Biochemist: Which surface does the binder cover? The target is the lipid/polyisoprenoid-binding YceI-like domain-containing protein from Symbiobacterium, and the binder is a 66-residue minibinder.

Target: MSLALVALLAAGCARGAAQPPVEPQPAAETGTAPAAAEDSTSAGVDGTAYYVDTAQSQASYAVDETFLGQRLDVTAVGRTSALSGAIVLQDGVIQPSTVEVDLTTLRSDQSRRDNQVQRVLDTRNHPKAVFRIQGAEGDPVLTEGQEVPIRLTGTMTIKGVDRPLTFEGTAKLTGGVLTLTAQTTFAMTDFGVDPPNIANFVAVEDEVTVSVTFVGQAQS

Starting binder: MKKLEDMTKEEAAIAYIDLLFEYADKHNDTKGLIDRSYGFLDYQEDNPDATIEDYIRYIEAVRRLL

This is the structural model for those sequences.
Amino acid sequence: MSLALVALLAAGCARGAAQPPVEPQPAAETGTAPAAAEDSTSAGVDGTAYYVDTAQSQASYAVDETFLGQRLDVTAVGRTSALSGAIVLQDGVIQPSTVEVDLTTLRSDQSRRDNQVQRVLDTRNHPKAVFRIQGAEGDPVLTEGQEVPIRLTGTMTIKGVDRPLTFEGTAKLTGGVLTLTAQTTFAMTDFGVDPPNIANFVAVEDEVTVSVTFVGQAQS
Amino acid sequence: MKKLEDMTKEEAAIAYIDLLFEYADKHNDTKGLIDRSYGFLDYQEDNPDATIEDYIRYIEAVRRLL
């Protein structure tokens, strides 16, 4: 088997994926805005809600694929900007909040991969990933203009299964705009999602890294 | 003759990926390799009762188009 194939496929994943832009589908197609996410800030909270700006926000997954017969390793990346919800701050401290992602809009550089992603996530029945933020560990205060390390804790629901997750990254509050970049790593099987496996020649690793760029605007 | 009678579905799948790698290497077509690999996954999922003969038929059909 060709070692050039490993280099080609790794470079081809980057090159082939890079040539056609694999961009998240805009959430504009969903006329059914996620009302549930908006309700998370409705009562008993004196904070400021920073609502998702889908034009500036993105969620992505990264997972390794191994082609068993040829020892090809590629990293599959899927993206979407179809986030909804808000993050609530009170006195610069992150409060309980809800952010959702429309999983039906995930796109990678391969449309057949995208079809498989929809099947294993069962997005017909479970179209959204929902992260219910409890807060950030230690209640760090977001000071205007300062980039602050955060560990955002909460409960993730994927495919109807709830699991605690912690996203690690940074947050910055500037001029009524909240920017948060963070990631987490987990096993797909924790959510009852079985990685695709084609008898002996394609295996998707169980470990997935989820990354988020949240840009939220304060609403008065 | 011996290929069909002695081949498991797993061996046929390995032979198929070897074919796909040879084609992709020859034509610098990694994107096509990944696409066809997922196409075979779709075939397997849509045909859970496929026999070894069905697998070989699928593989030979692809071979003729490459």

Structural biologist: The surface in question spans strands, loops and a helical stretch, mixing hydrophobic and polar side chains, though the starting binder has no reliable placement on it. All structures here are computed, and effects on binding are predicted from them rather than measured. Each round mutates the template, the best binder so far.

Biochemist: What does p.Leu41Ser, in helix 2, do?

Structural biologist: Leu41 has no assignable partners. The mutant is less likely to bind, by the model, and its placement is also uncertain, so contacts offer no explanation.

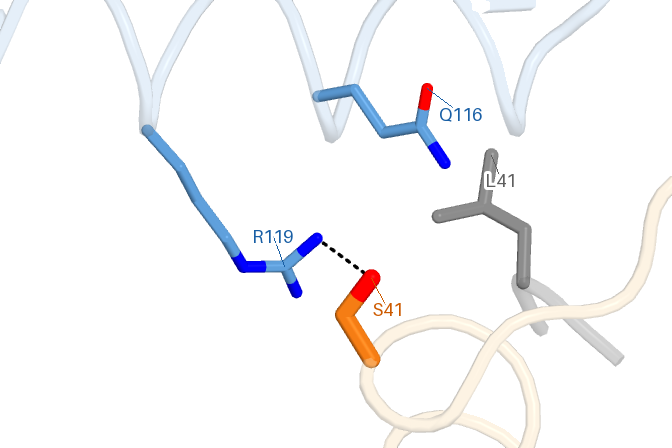
Binder mutation p.Leu41Ser, with the old side chain gray, the new one orange, and target Gln116 and Arg119 blue. These views use one predicted model apiece and draw its polar contacts as dashes; some don't hold up in repeat predictions, and the text doesn't count them.

Biochemist: And p.Ser37Asp, on the same helix?

Structural biologist: Ser37's contacts are likewise unknown. Predicted binding becomes less likely. The mutation adds negative charge, but there is no trustworthy pose to interpret.

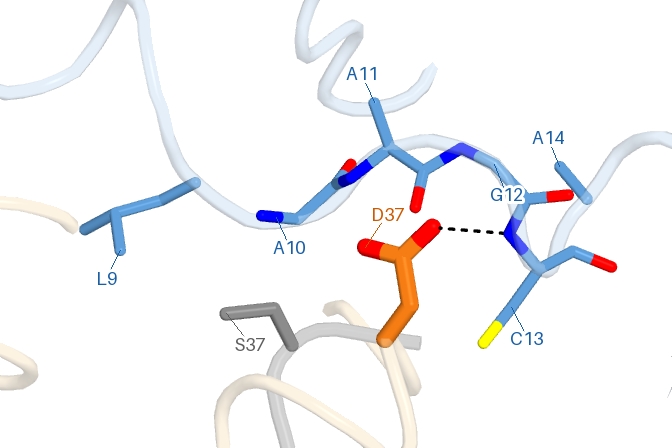
Mutation p.Ser37Asp, with target Leu9 through Ala14.

Biochemist: What about p.Asp46Glu?

Structural biologist: Asp46, further along helix 2, has no established partner. The modelled chance of binding hardly moves, and the longer acid leaves the pose unresolved.

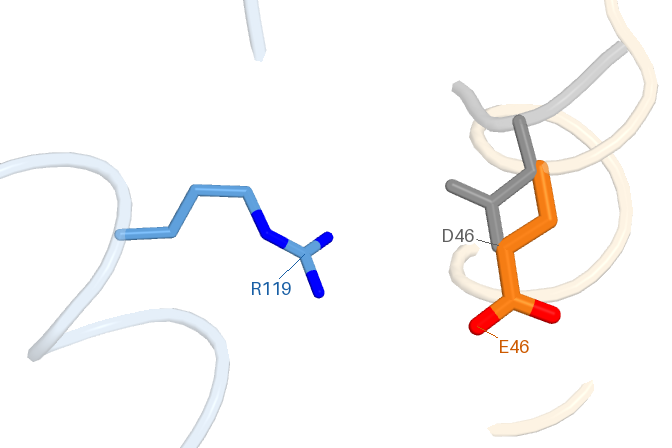
Mutation p.Asp46Glu, with target Arg119.

Biochemist: How does p.Phe40Leu + p.Asp46Pro fare?

Structural biologist: Neither helix 2 residue can be placed against the target. The model rates this pair less likely to bind, still without a dependable pose. Proline might disrupt the helix, but its effect cannot be separated from losing the ring.

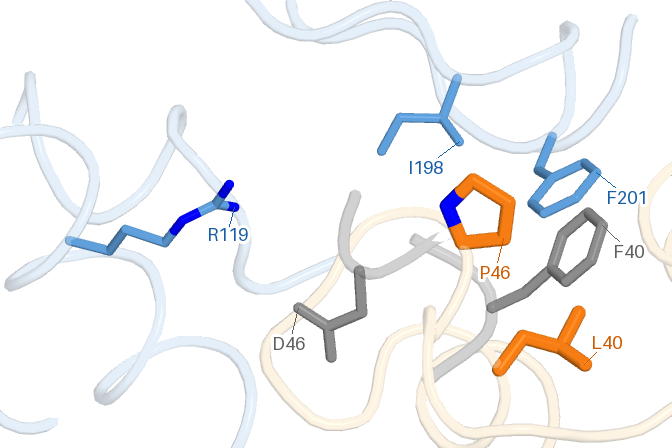
Mutations p.Phe40Leu + p.Asp46Pro, with target Arg119, Ile198 and Phe201.

Biochemist: And p.Asp42Glu + p.Glu45Gln?

Structural biologist: Both sit in helix 2, without defined contacts. This design is more likely to bind, by the model, and becomes the template. Glu42 forms a salt bridge with target Arg112, and Gln45 hydrogen-bonds to target Gln116. Longer reach and an amide that can donate hydrogen bonds may each help.

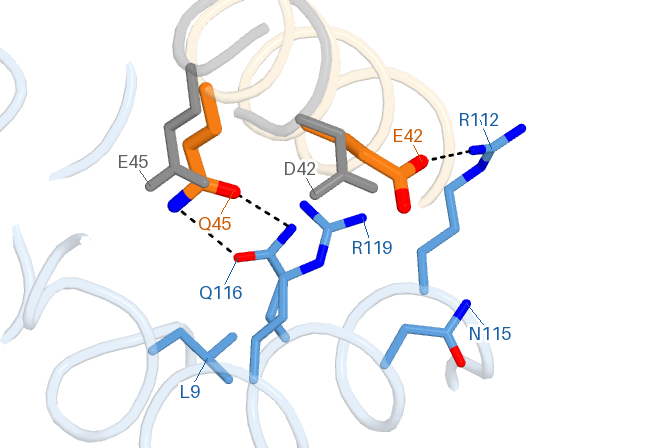
Mutations p.Asp42Glu + p.Glu45Gln, with target Arg112, Asn115, Gln116 and Arg119.

Biochemist: What happens in helix 1 with p.Ile17Gly?

Structural biologist: Ile17 rests against target Leu68, Asn200 and Phe201. The predicted likelihood of binding rises, so glycine is kept. It only grazes Leu68 and Phe201. Glycine usually costs helix stability, but removing bulk may let these target loops sit more comfortably.

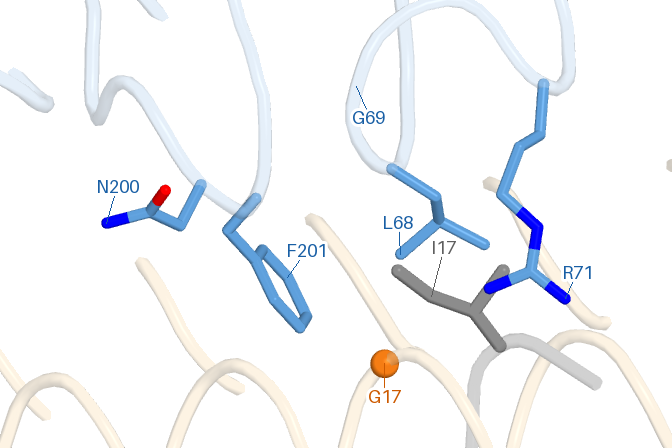
Mutation p.Ile17Gly, with target Leu68, Asn200 and Phe201.

Biochemist: What of p.Phe21Leu + p.Leu33Lys?

Structural biologist: Phe21 in helix 1 meets target Leu68 and Arg71, while Leu33 in helix 2 meets Leu68 and Leu72. Binding is far less likely, by the model. Leu21 retains only Leu68, and Lys33 touches both target leucines. Losing the ring or setting a charge against hydrophobic residues could be responsible.

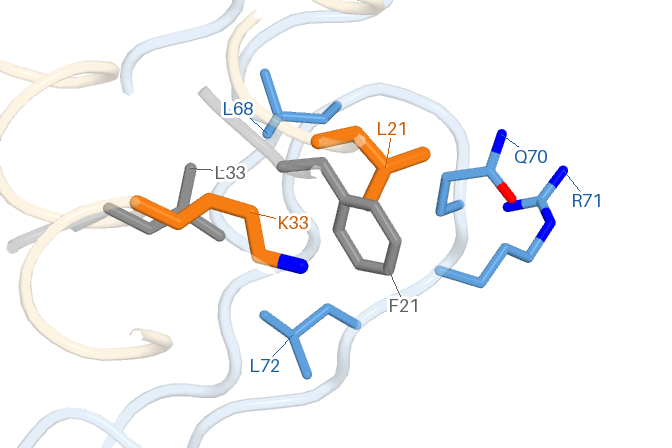
Mutations p.Phe21Leu + p.Leu33Lys, with target Leu68, Arg71 and Leu72.

Biochemist: And p.Lys31Glu + p.Tyr38Phe, both in helix 2?

Structural biologist: Lys31 makes a backbone hydrogen bond with target Gln110. Tyr38 hydrogen-bonds to target Glu65 and nestles among Phe67, Arg112, Arg113 and Gln116. The computed chance of binding falls sharply. The backbone bond survives, but the Glu65 contact goes, and binder Ile34 loses target Val74. The missing hydroxyl or the reversed charge may be costly here.

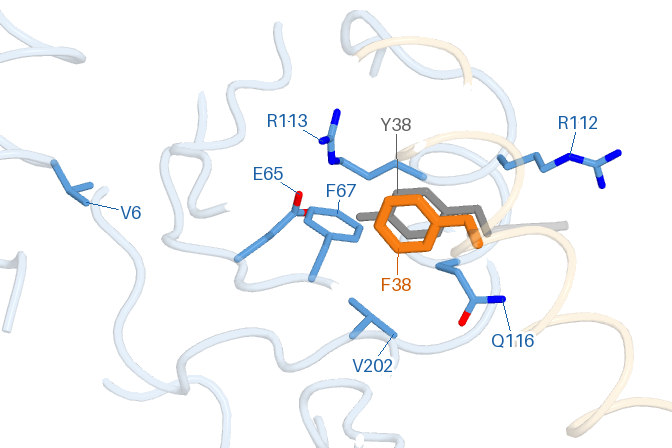
Mutation p.Tyr38Phe, with target Glu65, Phe67, Arg112 and Arg113.

Biochemist: What does p.Leu41Ile give?

Structural biologist: Leu41 now leans on target Gln116. The model finds binding about equally likely, so leucine stays. Ile41 instead touches target Pro196, Ile198 and Val202, and binder Leu20 gains target Phe201, apparently an even trade.

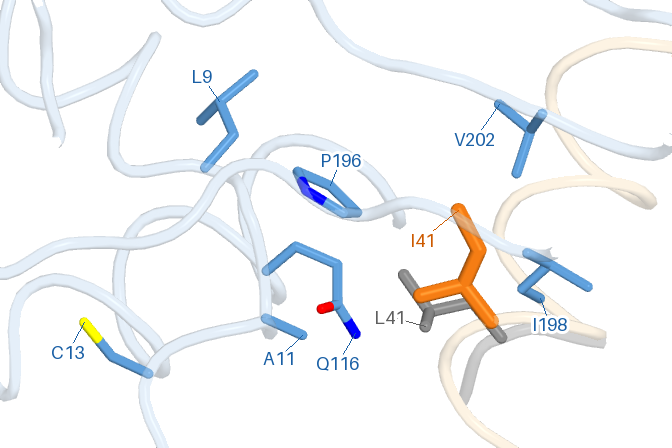
Mutation p.Leu41Ile, with target Gln116, Pro196, Ile198 and Val202.

Biochemist: How about p.Ile14Lys + p.Ser37Glu?

Structural biologist: Ile14 in helix 1 has no persistent target contact, while Ser37 lies against target Phe67 and Phe201. This mutant is predicted to be much less likely to bind, and it can no longer be placed reliably. Glutamate may suit those rings poorly, or lysine may disturb the binder's fold.

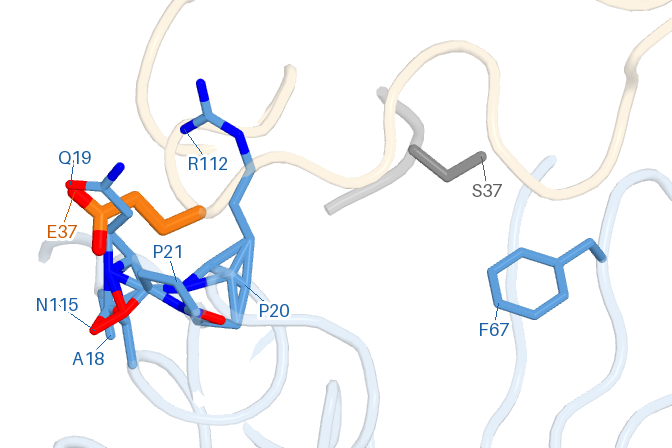
Mutation p.Ser37Glu overlaid on the earlier pose, with target Phe67, Arg112 and Asn115.

Biochemist: And p.Asp46Glu on this template?

Structural biologist: Asp46 just brushes target Arg119. Binding is about as likely as before, by the model, and aspartate remains. Glu46 finds no lasting partner, suggesting that extra length adds little.

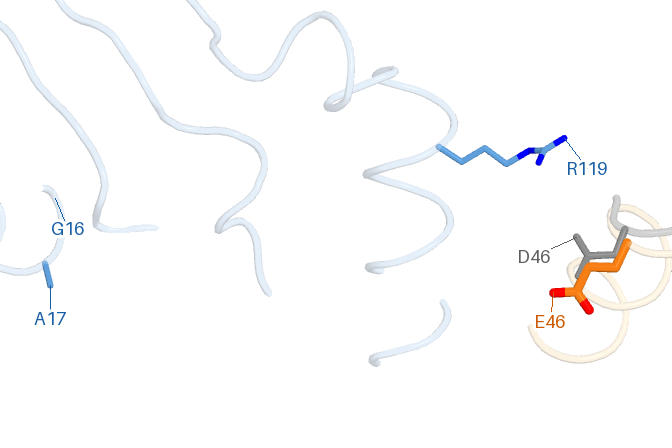
Mutation p.Asp46Glu, with target Gly16, Ala17 and Arg119.

Biochemist: What follows from p.Ile34Gln?

Structural biologist: Ile34 in helix 2 contacts target Phe67, Val74 and Gln110. The model judges the mutant less likely to bind. Gln34 keeps Phe67 and hydrogen-bonds to Gln110, but loses Val74. Binder Lys31 also loses its backbone bond, although binder Leu20 gains target Phe201. The new polar bond probably cannot replace hydrophobic packing.

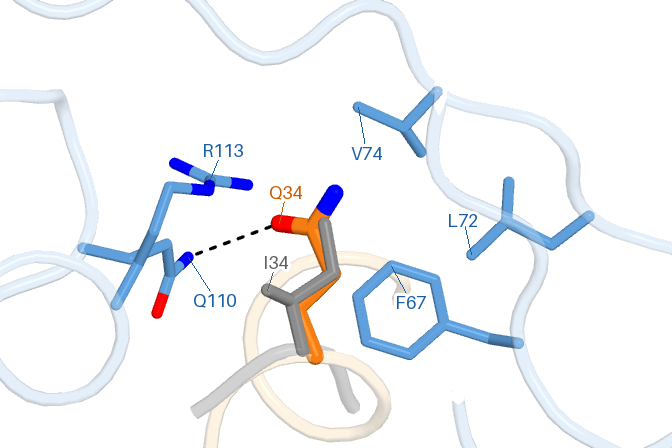
Mutation p.Ile34Gln, with target Phe67, Val74 and Gln110.

Biochemist: And the round with p.Ala13Ile + p.Lys31Gln?

Structural biologist: Ala13 in helix 1 scarcely reaches target Phe201, and Lys31 has its backbone bond to target Gln110. Binding becomes more likely in the prediction, and both mutations enter the template. Ile13 packs against target Ile198 and Phe201, while Gln31 adds hydrogen bonds to target Asp109 and Gln110. Binder Leu20, Leu33 and Phe40 gain target Phe201, Phe67 and Ile198, respectively. Fuller packing and the added bonds could both contribute.

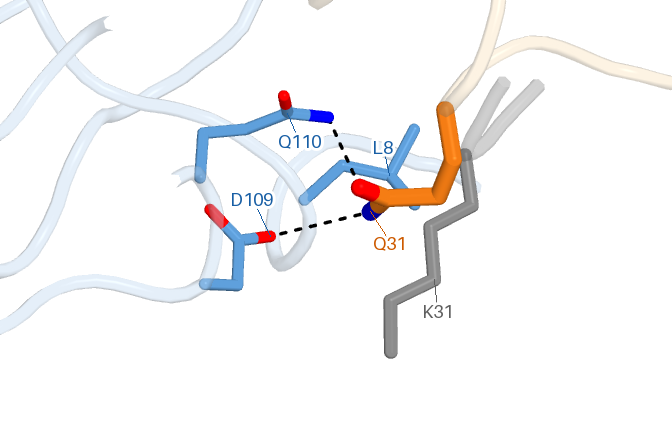
Mutation p.Lys31Gln, with target Asp109 and Gln110.

Biochemist: What about p.Glu10Lys + p.Ser37Glu?

Structural biologist: Glu10 in helix 1 skims target Asn200, and Ser37 still meets target Phe67 and Phe201. By the model, the pair is far less likely to bind. Both positions keep their partners, but binder Leu33 loses Phe67. Every variant with an acid at 37 fares worse, suggesting that charge or bulk is unwelcome, though glutamate is never tested alone.

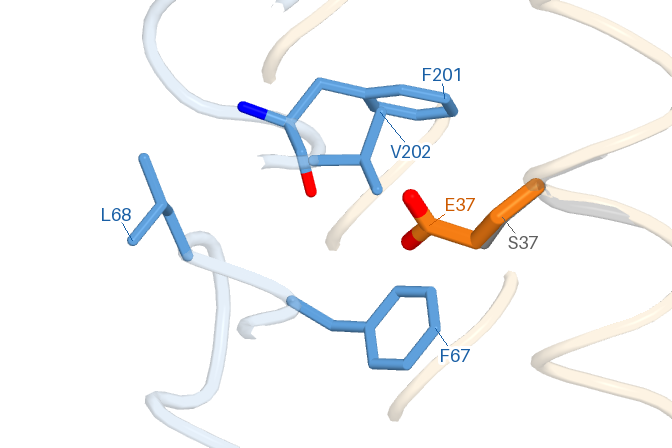
Mutation p.Ser37Glu, with target Phe67, Leu68, Phe201 and Val202.

Biochemist: How does p.Gln31Glu + p.Tyr38Phe come out?

Structural biologist: Gln31 bonds to target Asp109 and Gln110, and Tyr38 to target Glu65. The predicted likelihood of binding is essentially unchanged, and the template stands. Glu31 keeps only the backbone bond, while Phe38 preserves the ring's packing without the hydrogen bond. This design differs from the earlier Glu31 and Phe38 variant only by Ile13, so that residue's packing may make the polar bonds dispensable.

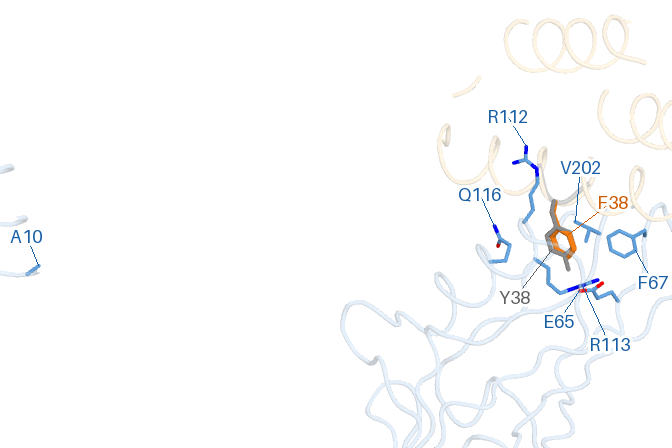
Mutation p.Tyr38Phe, with target Glu65, Phe67, Arg113 and Gln116.

Biochemist: And p.Phe21Thr + p.Gln45Leu?

Structural biologist: Phe21 covers target Leu68 and Arg71, and Gln45 hydrogen-bonds to target Gln116 and Arg119. Modelled binding becomes much less likely. Thr21 hardly reaches Leu68, and Leu45 merely rests on Arg119. Binder Asp18 loses its salt bridge to Arg71, and binder Phe40 and Leu41 lose target Ile198 and Pro196, respectively. Either mutation could be loosening the wider interface.

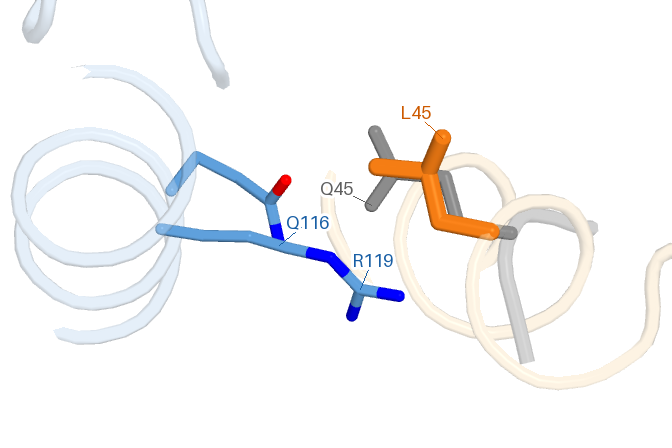
Mutation p.Gln45Leu, with target Gln116 and Arg119.

Biochemist: What does p.Leu41Ile do in this template?

Structural biologist: Here Leu41 touches target Gln116, Pro196 and Ile198. The model sees no real change in the chance of binding, so leucine is retained. Ile41 swaps target Ile198 for Val202, and binder Leu33 loses target Phe67. Either hydrophobic isomer seems adequate.

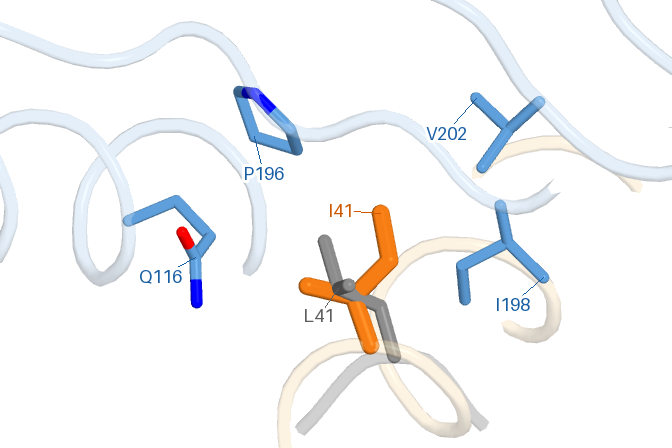
Mutation p.Leu41Ile, with target Gln116, Pro196, Ile198 and Val202.

Biochemist: And p.Gln31Tyr + p.Tyr38Thr?

Structural biologist: Gln31 bonds to target Asp109 and Gln110, while Tyr38 spans target Glu65, Phe67, Arg112, Arg113 and Gln116. The result is far less likely to bind, by the model. Tyr31 lies on Gln110, keeping the backbone bond but no others, and Thr38 reaches only Arg112. Losing the ring at 38 is a plausible cause, though Tyr31 may contribute.

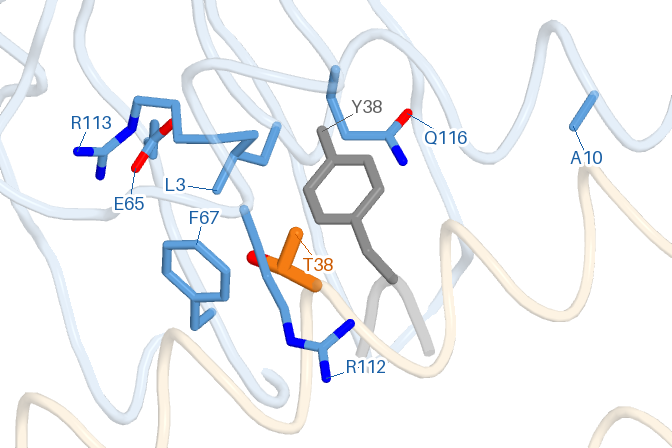
Mutation p.Tyr38Thr, with target Glu65, Phe67, Arg112, Arg113 and Gln116.

Biochemist: Which design is best overall?

Structural biologist: The one carrying p.Ala13Ile + p.Ile17Gly + p.Lys31Gln + p.Asp42Glu + p.Glu45Gln. It is predicted to be far more likely to bind than the start, with a confidently modelled interface.

Final binder: MKKLEDMTKEEAIIAYGDLLFEYADKHNDTQGLIDRSYGFLEYQQDNPDATIEDYIRYIEAVRRLL

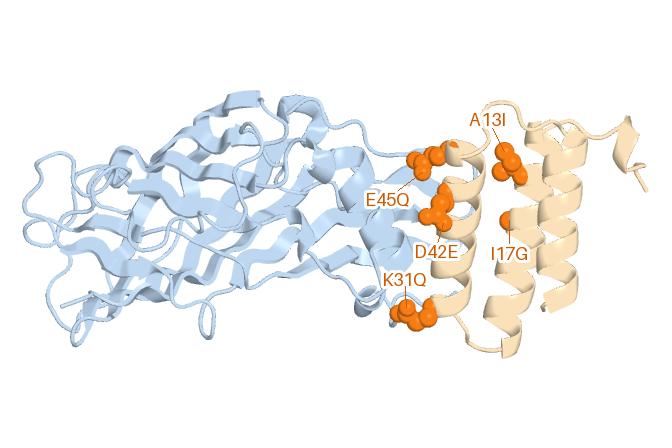
The final complex, with the target pale blue, the binder pale orange, and side chains that differ from the start as orange spheres.

Biochemist: So what does this target want from a binder?

Structural biologist: The predictions favor a hydrophobic center. Binder Ile13, Tyr16, Leu20 and Phe40 gather around target Phe201, while binder Phe21, Leu33 and Ile34 cover the patch formed by target Phe67, Leu68, Leu72 and Val74. On the binder, they favor glycine over isoleucine at 17, small neutral serine at 37, an aromatic ring at 38, with tyrosine the safer choice, and leucine or isoleucine at 41.

Around that center, the favored design matches polar groups. Binder Asp18 pairs with target Arg71, Asp35 and Glu42 with target Arg112, and Asp46 with target Arg119, while binder Gln31 and Gln45 supply hydrogen bonds.

The predictions disfavor acids at 37 and glutamine at 34. With less certainty, because these mutations come in pairs, they also argue against shrinking Phe21, charging position 33, removing the ring at 38, making position 45 hydrophobic or placing proline at 46.